The starting design was a 67-residue helical minibinder directed at a polymerase nucleotidyl transferase domain-containing protein from an unclassified Magnetospirillum. All structures and binding effects described here were computed, and none was measured.

Target sequence: MGPFRNEEAALSFLVGRLKTALRPVALFLFGSRAAGSARPDSDFDILVILPDDESGPPNYFSAYAPVAGCGIGVDVVPCRLADFEVERQRSGTIAFAADNEGRLLYASPGSPFRDRWRGQAVSQ

Starting design: PSFSEALELAALEMKSPENREVMLQIVKENGEELNPNMAFLQAKERGVPRLSIMEVLNEAIEILKAQ

Here is the predicted structure of the unmutated complex.
């Protein structure tokens, strides 16, 4: 009961940290917590979609740093928007899982995910 | 060099023999199709600690940038 009741508070905290520090295009929850199969002590799995302002894969430590040591078990997986658009077409990728079975947690004002996020929030 | 080649080189420097073997197997199984987020997910599923995964993937990315 306790940790499960606090899931949304933990998620809101993680989103706040990641949004502020990384200025992402979007954030997706994926993995067991998005699928509804998580145990109370399961880690959060968050896909961070970053703008295409640099070439090459993002730095994993920089993506994780905003939530490091916060007391919440979380895996942070960064992905450039262009790479996300390619990978979402391919089953077995994190991008495909996030896009099809994930939960959109945040989309920036100029994001291609903005209308989807707003529609999701209204229906909840 | 491909990301797969870069990850193989980075994995050889890992201190844990068990984690090194896991990463090398991931390279072998995926070949040239491997990208960093695929490697992250597969390593996590096989019990590699997140800090170790982040370290080896960042090293592989640095190897690619140096080319």

The binder met the target with its third and fourth helices. Its P36, N37, F40, M54, L57, N58 and I61 gathered around the target's Y60. To one side, binder K44 and R50 formed salt bridges with an acidic patch centred on target D75; to the other, binder E33 and N35 reached target R90 and E87. Each mutant was made from, and compared with, the current lead, initially this design.

The first mutant changed L to M at position 57, where the leucine rested against target Y60. Predicted binding was greatly reduced. Methionine still touched Y60, but binder N37 lost hydrogen bonds to Y60 and target P78, suggesting that the longer, more flexible side chain unsettled the fit nearby.

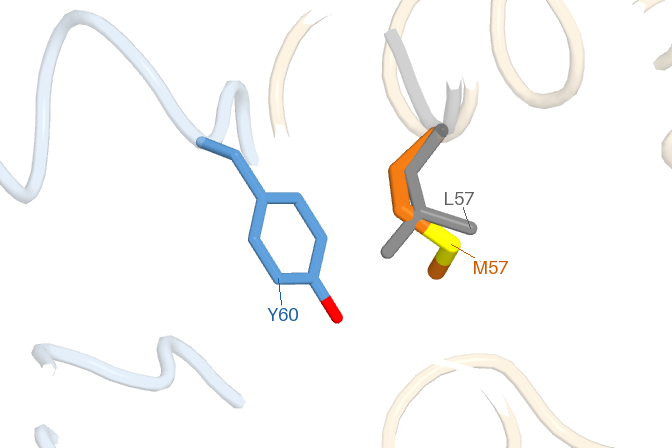
L to M at position 57 beside Y60, with the old side chain in gray, the new one in orange and target residues in blue. Here and below, any dashes link polar atoms that lie close in one sampled model; some don't hold up in repeat predictions, and the text doesn't count them.

Next came R to Y at position 50. The arginine had paired with target D43 and D75, touched Y64 and hydrogen-bonded to the V74 backbone. This mutant was predicted to bind better and became the current lead. Tyrosine gave up the salt bridges, lay against Y64 and D75, and bonded to the V76 backbone. A rigid ring with a hydroxyl group may suit this exposed strand edge.

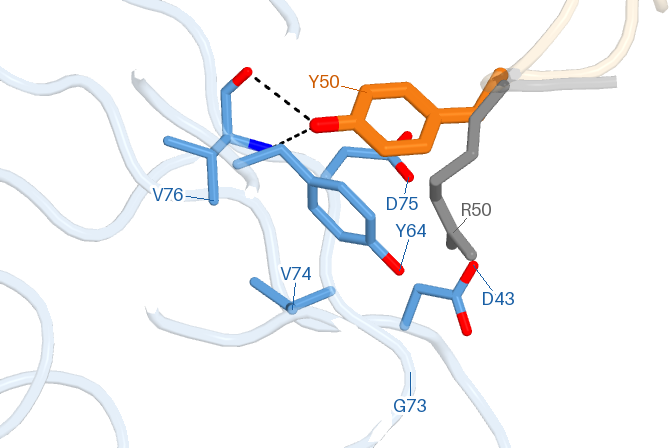
R to Y at position 50, with target D43, Y64, V74, D75 and V76.

The leucine beside target Y60 was then replaced by an acid, L to E at position 57. Predicted binding fell sharply. Glutamate kept the contact, while binder P36 lost its own with Y60. Burying a charge against an aromatic ring was probably costly.

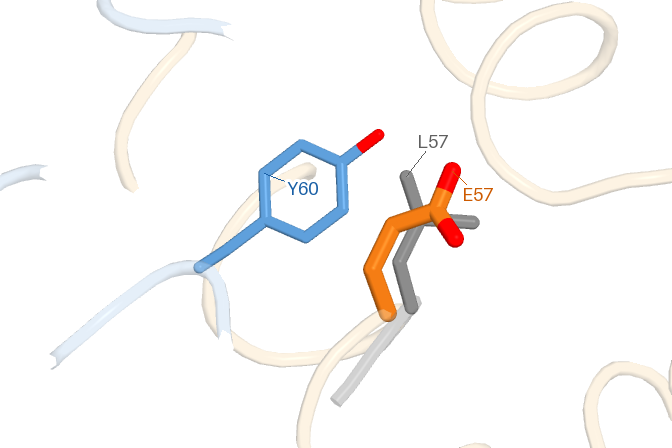
L to E at position 57, beside target Y60.

The substitution I to F at position 61 altered a residue lying against target P57 and Y60. The mutant was predicted to bind far worse. Phenylalanine reached the same partners, but binder P36 and N58 lost close contact with Y60, as though the larger ring had crowded them.

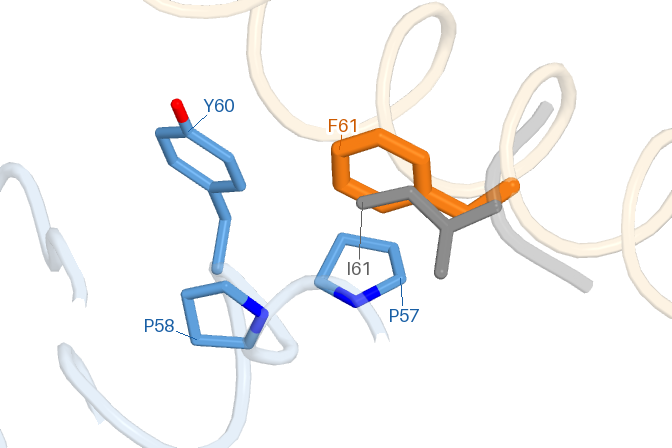
I to F at position 61, with target P57, P58 and Y60.

Another mutant combined L to N at position 51, which had no steady target contact, with L to Y at position 57, next to target Y60. Predicted binding was much reduced, and the binder could not be placed reliably. The earlier results at position 57 made tyrosine a plausible cause, although it was not tested alone.

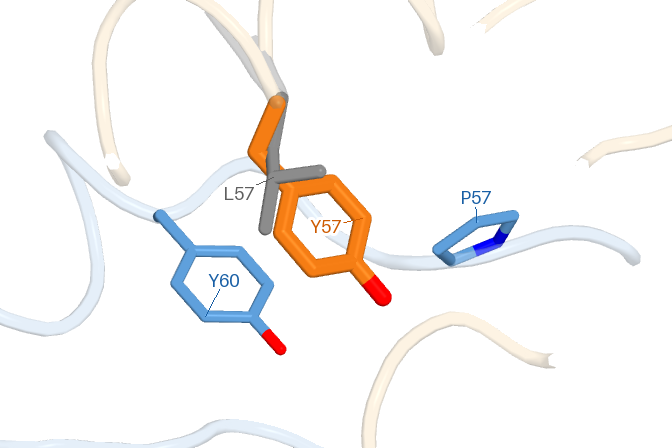
L to Y at position 57, with target P57 and Y60.

N to H at position 35 was paired with M to L at position 54. The asparagine had hydrogen-bonded to target E87, and the methionine had spanned Y60, F61 and Y64. Predicted binding was essentially unchanged, and the current lead was kept. Histidine leaned on E87 without the bond, while leucine covered the same aromatic residues, suggesting that either hydrophobic side chain could serve there.

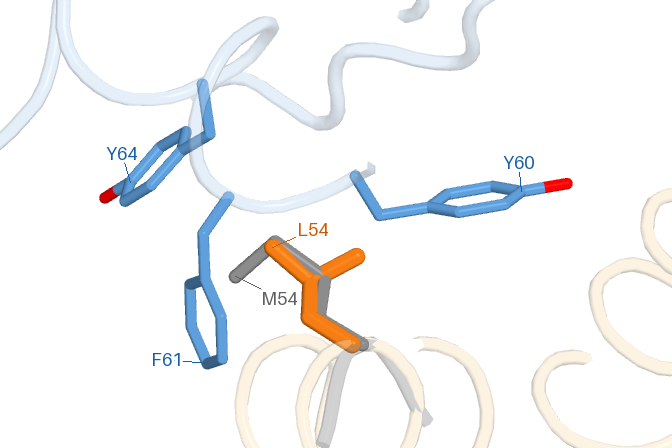
M to L at position 54, with target Y60, F61 and Y64.

The following mutant carried N to F at position 37 and M to L at position 38. N37 had hydrogen-bonded to target Y60 and the P78 backbone, and M38 had touched R90. It was predicted to bind much worse. Phenylalanine settled among target L47, V77, C79 and their neighbours, leucine only grazed E87, and the binder shifted. The new hydrophobic contacts apparently did not make up for the lost bonds and altered seating.

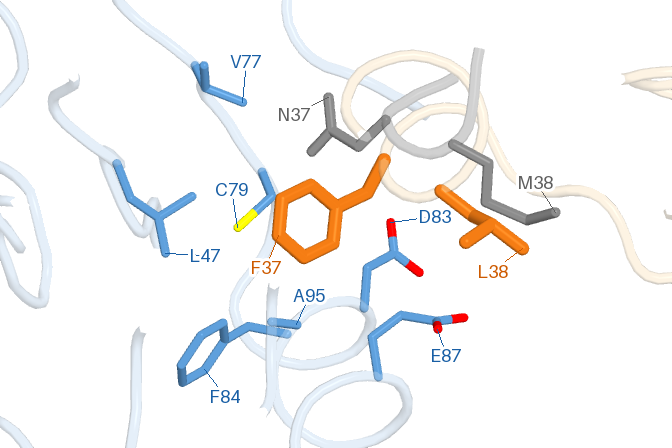
N to F at position 37 and M to L at position 38, with target residues including L47, V77, C79 and E87.

F to Y at position 40 was tested with N to T at position 58. F40 had lain against target Y60 and V77, while N58 had bonded to N59 and the Y60 backbone. Predicted binding dropped steeply, and no dependable binding arrangement emerged. Both substitutions bordered Y60, but their effects could not be separated.

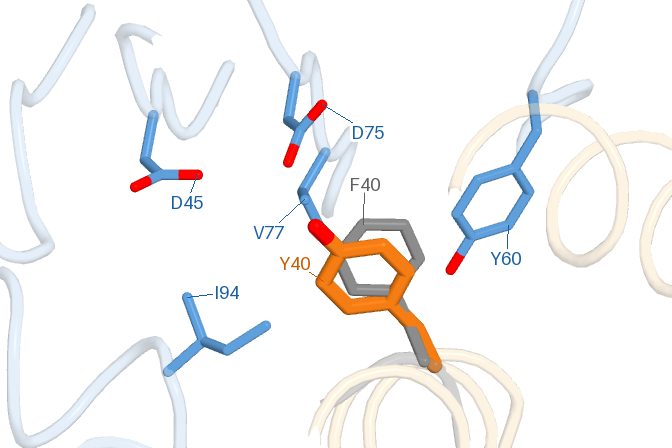
F to Y at position 40, with target D45, Y60, D75, V77 and I94.

N to S at position 37 and Y to K at position 50 replaced, respectively, the residue bonded to target Y60 and P78 and the ring bonded to V76. Predicted binding was reduced. Serine bonded to the I94 backbone instead, and binder N35 lost its bond to E87; lysine paired with D75 and bonded to the V74 backbone. Serine may have been too short to bridge Y60 and P78.

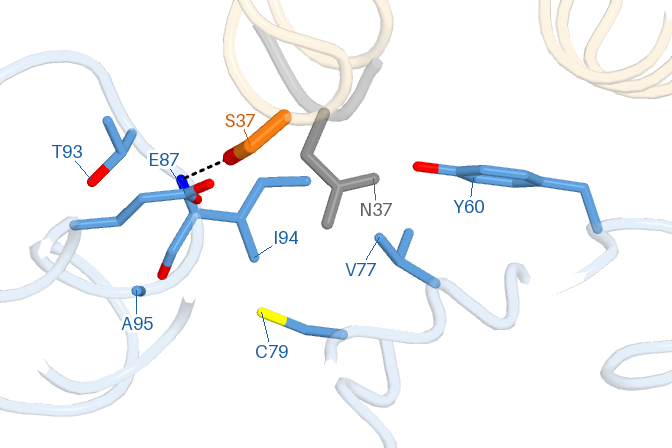
N to S at position 37, with target residues including Y60, E87 and I94.

A further pair was N to V at position 37, the partner of target Y60 and P78, and K to Q at position 44, which had formed salt bridges with D45 and D75. The mutant was predicted to bind far worse, with its position on the target uncertain. Valine cannot make side-chain hydrogen bonds and glutamine has no charge, so either loss might have mattered.

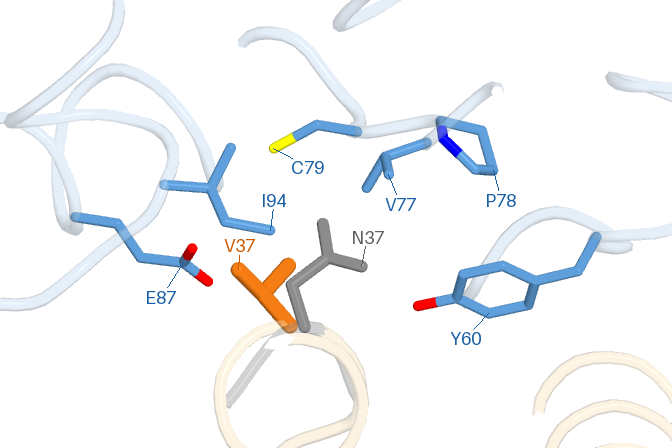
N to V at position 37, laid onto the current lead's pose, with target residues including Y60, V77 and P78.

Y to Q at position 50, which had contacted target Y64, D75 and V76, accompanied L to H at position 57, beside Y60. Predicted binding was greatly reduced, and the model gave no trustworthy placement. This was consistent with a need for leucine at position 57, though glutamine may have contributed.

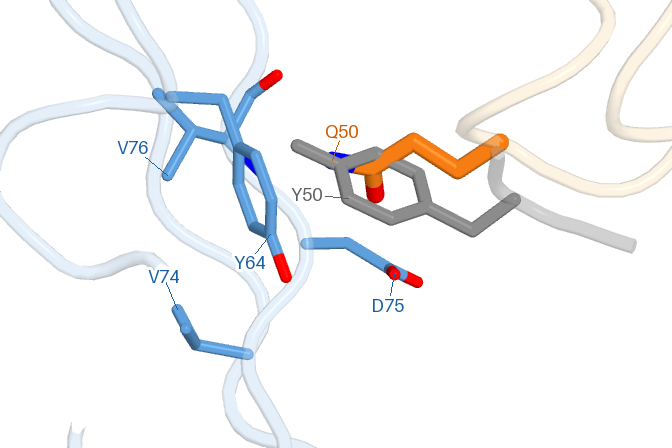
Y to Q at position 50, with target Y64, V74, D75 and V76.

N to T at position 35, the partner of target E87, was then combined with F to L at position 40, which had touched Y60 and V77. Predicted binding was improved, and the current lead took on both substitutions. Threonine kept the hydrogen bond and also nestled against E87, while leucine retained the phenylalanine's partners. A closer fit at E87 may have helped, but neither substitution was isolated.

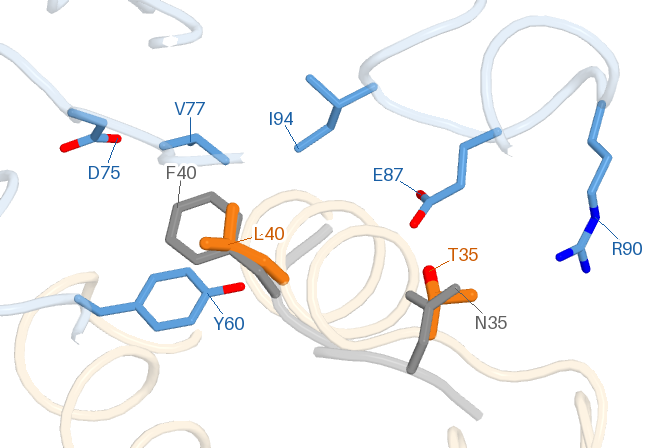
N to T at position 35 and F to L at position 40, with target residues including Y60, V77 and E87.

The next mutant joined Y to K at position 50, then contacting target D75 and V76, with E to L at position 55, which touched F61. Predicted binding stayed about level, and neither was adopted. Lysine again paired with D75 and bonded to the V74 backbone, and leucine met F61. Position 50 therefore seemed able to hold the strand edge in more than one way.

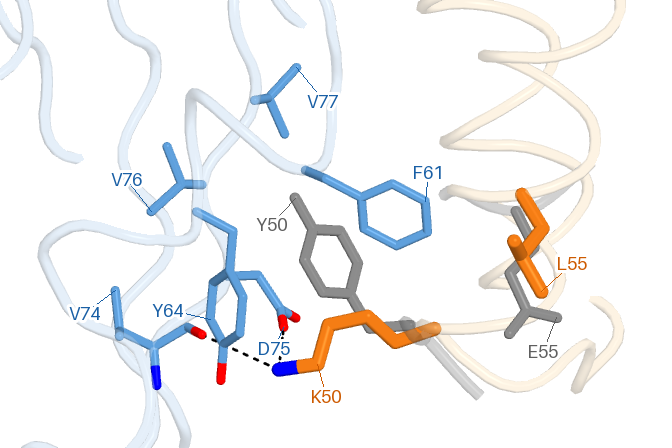
Y to K at position 50 and E to L at position 55, with target residues including F61, V74, D75 and V76.

L to F at position 40 restored the original residue beside target Y60 and V77, alongside N to D at position 58, which had bonded to N59 and the Y60 backbone. The pair was predicted to bind better and passed into the current lead. Aspartate kept those bonds and also reached the F61 backbone, while binder P36 regained contact with Y60. A carboxylate suits the free backbone NH groups at the start of a helix, which could explain the gain, although the returning phenylalanine may have shared in it.

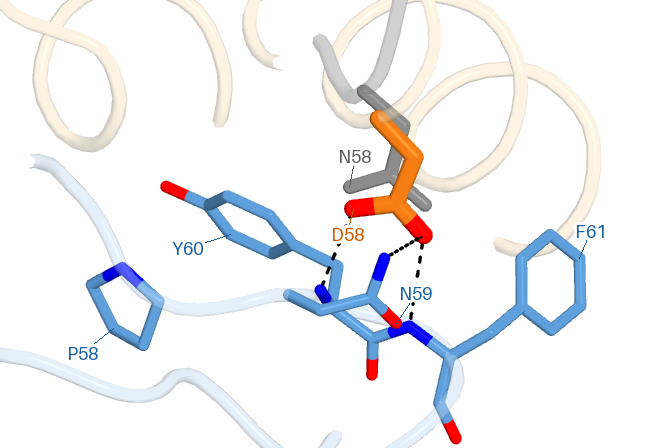
N to D at position 58, with target P58, N59, Y60 and F61.

Lysines were introduced through P to K at position 36, which had rested on target P57 and Y60, and E to K at position 55, which only brushed F61. Predicted binding was much reduced. K36 kept the proline's partners and added P58, and K55 remained marginal, but binder T35 and M38 lost hold of E87 and R90. Proline may have been needed to shape the start of the third helix.

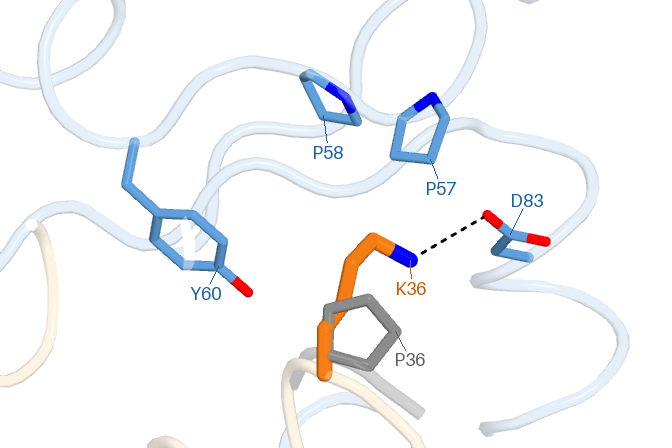
P to K at position 36, with target P57, P58, Y60 and D83.

N to F at position 37 was revisited with K to H at position 44, replacing the residues bonded to target Y60 and P78 and paired with D45 and D75. This mutant was predicted to bind far worse. Phenylalanine again lay among L47, V77 and C79, while histidine scarcely reached D75. Losing both polar anchors probably outweighed the added hydrophobic contact.

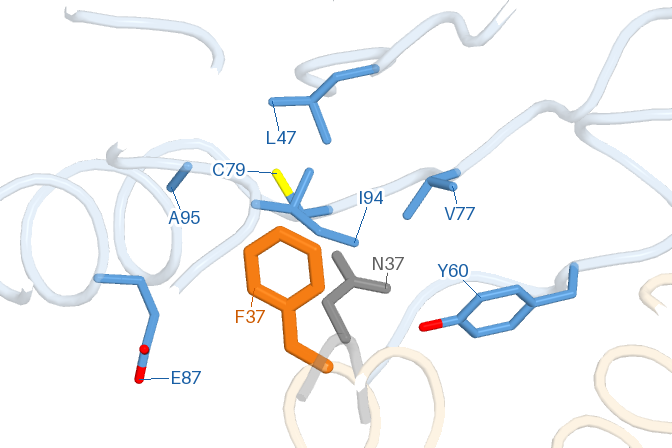
N to F at position 37, with target residues including L47, Y60, V77 and C79.

N to M at position 37 and F to T at position 40 changed neighbours of target Y60 that had also contacted P78 and V77, respectively. Predicted binding hardly moved, and the current lead stood. Methionine lay along C79, D83 and E87, while threonine hydrogen-bonded to Y60 and touched V77 and I94. Threonine may thus have supplied the bond that asparagine had provided.

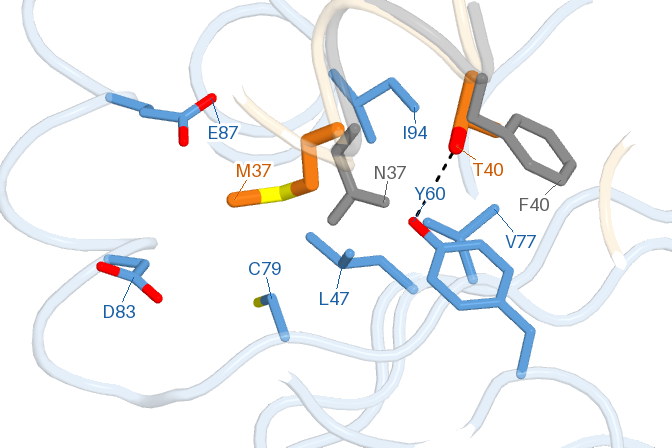
N to M at position 37 and F to T at position 40, with target residues including Y60, V77, C79 and E87.

The same sites, contacting target Y60, P78 and V77, then received N to S at position 37 and F to W at position 40. Predicted binding declined. Serine bonded to E87 and the I94 backbone, and tryptophan spread further to F30, D75 and I94, but binder T35 lost its bond to E87 and P36 left Y60. Here nothing appeared to replace the asparagine's bond to Y60.

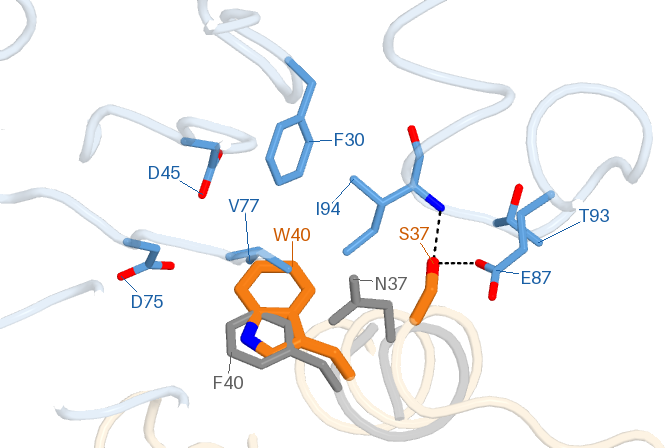
N to S at position 37 and F to W at position 40, with target residues including F30, V77, E87 and I94.

L to I at position 51, which lightly touched target F61 and Y64, was combined with I to K at position 61, which had lain against P57 and Y60. The mutant was predicted to bind worse. I51 settled against F61, whereas K61 bonded to the P58 backbone and gave up the isoleucine's contacts. Uncovering P57 and Y60 was a likely cost.

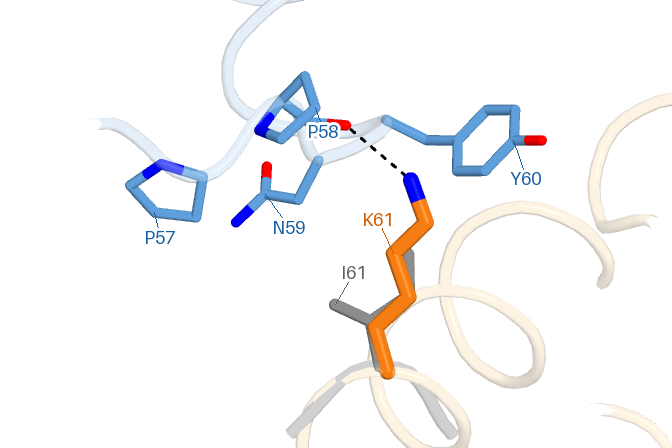
I to K at position 61, with target P57, P58, N59 and Y60.

The best design overall carried N to T at position 35, R to Y at position 50 and N to D at position 58. It was predicted to bind far better than the starting design, and its interface was modelled with confidence.

Final design: PSFSEALELAALEMKSPENREVMLQIVKENGEELTPNMAFLQAKERGVPYLSIMEVLDEAIEILKAQ

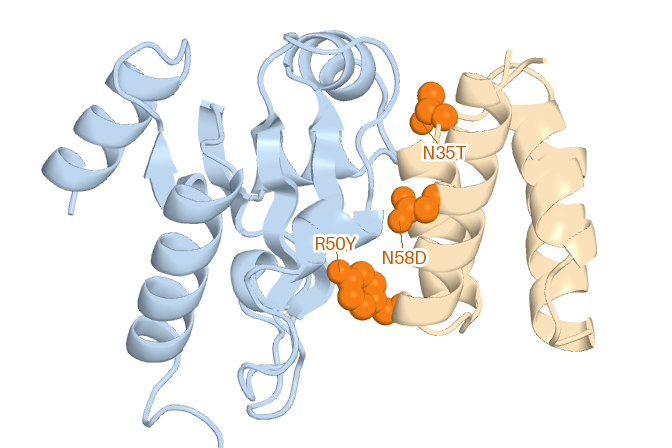
The final complex, with the target in pale blue, the binder in pale orange and the side chains that differ from the start as orange spheres.

The predictions favored a binder that enclosed target Y60 closely, with proline at position 36, phenylalanine or leucine at 40, methionine or leucine at 54, leucine at 57 and isoleucine at 61. Polar anchors surrounded this core: threonine at 35 for target E87, asparagine at 37 for Y60 and P78, lysine at 44 for D45 and D75, and aspartate at 58 for the backbone of Y60 and F61. Position 50 favored a side chain able to hydrogen-bond to the neighbouring strand, with tyrosine preferred to arginine and lysine tolerated in one pairing. The clearest things to avoid were replacing L57 and enlarging I61. Less certainly, since the evidence came from paired substitutions, the predictions also disfavored removing P36 or the charge at position 44, and giving up the hydrogen bond from N37 to Y60 without a replacement.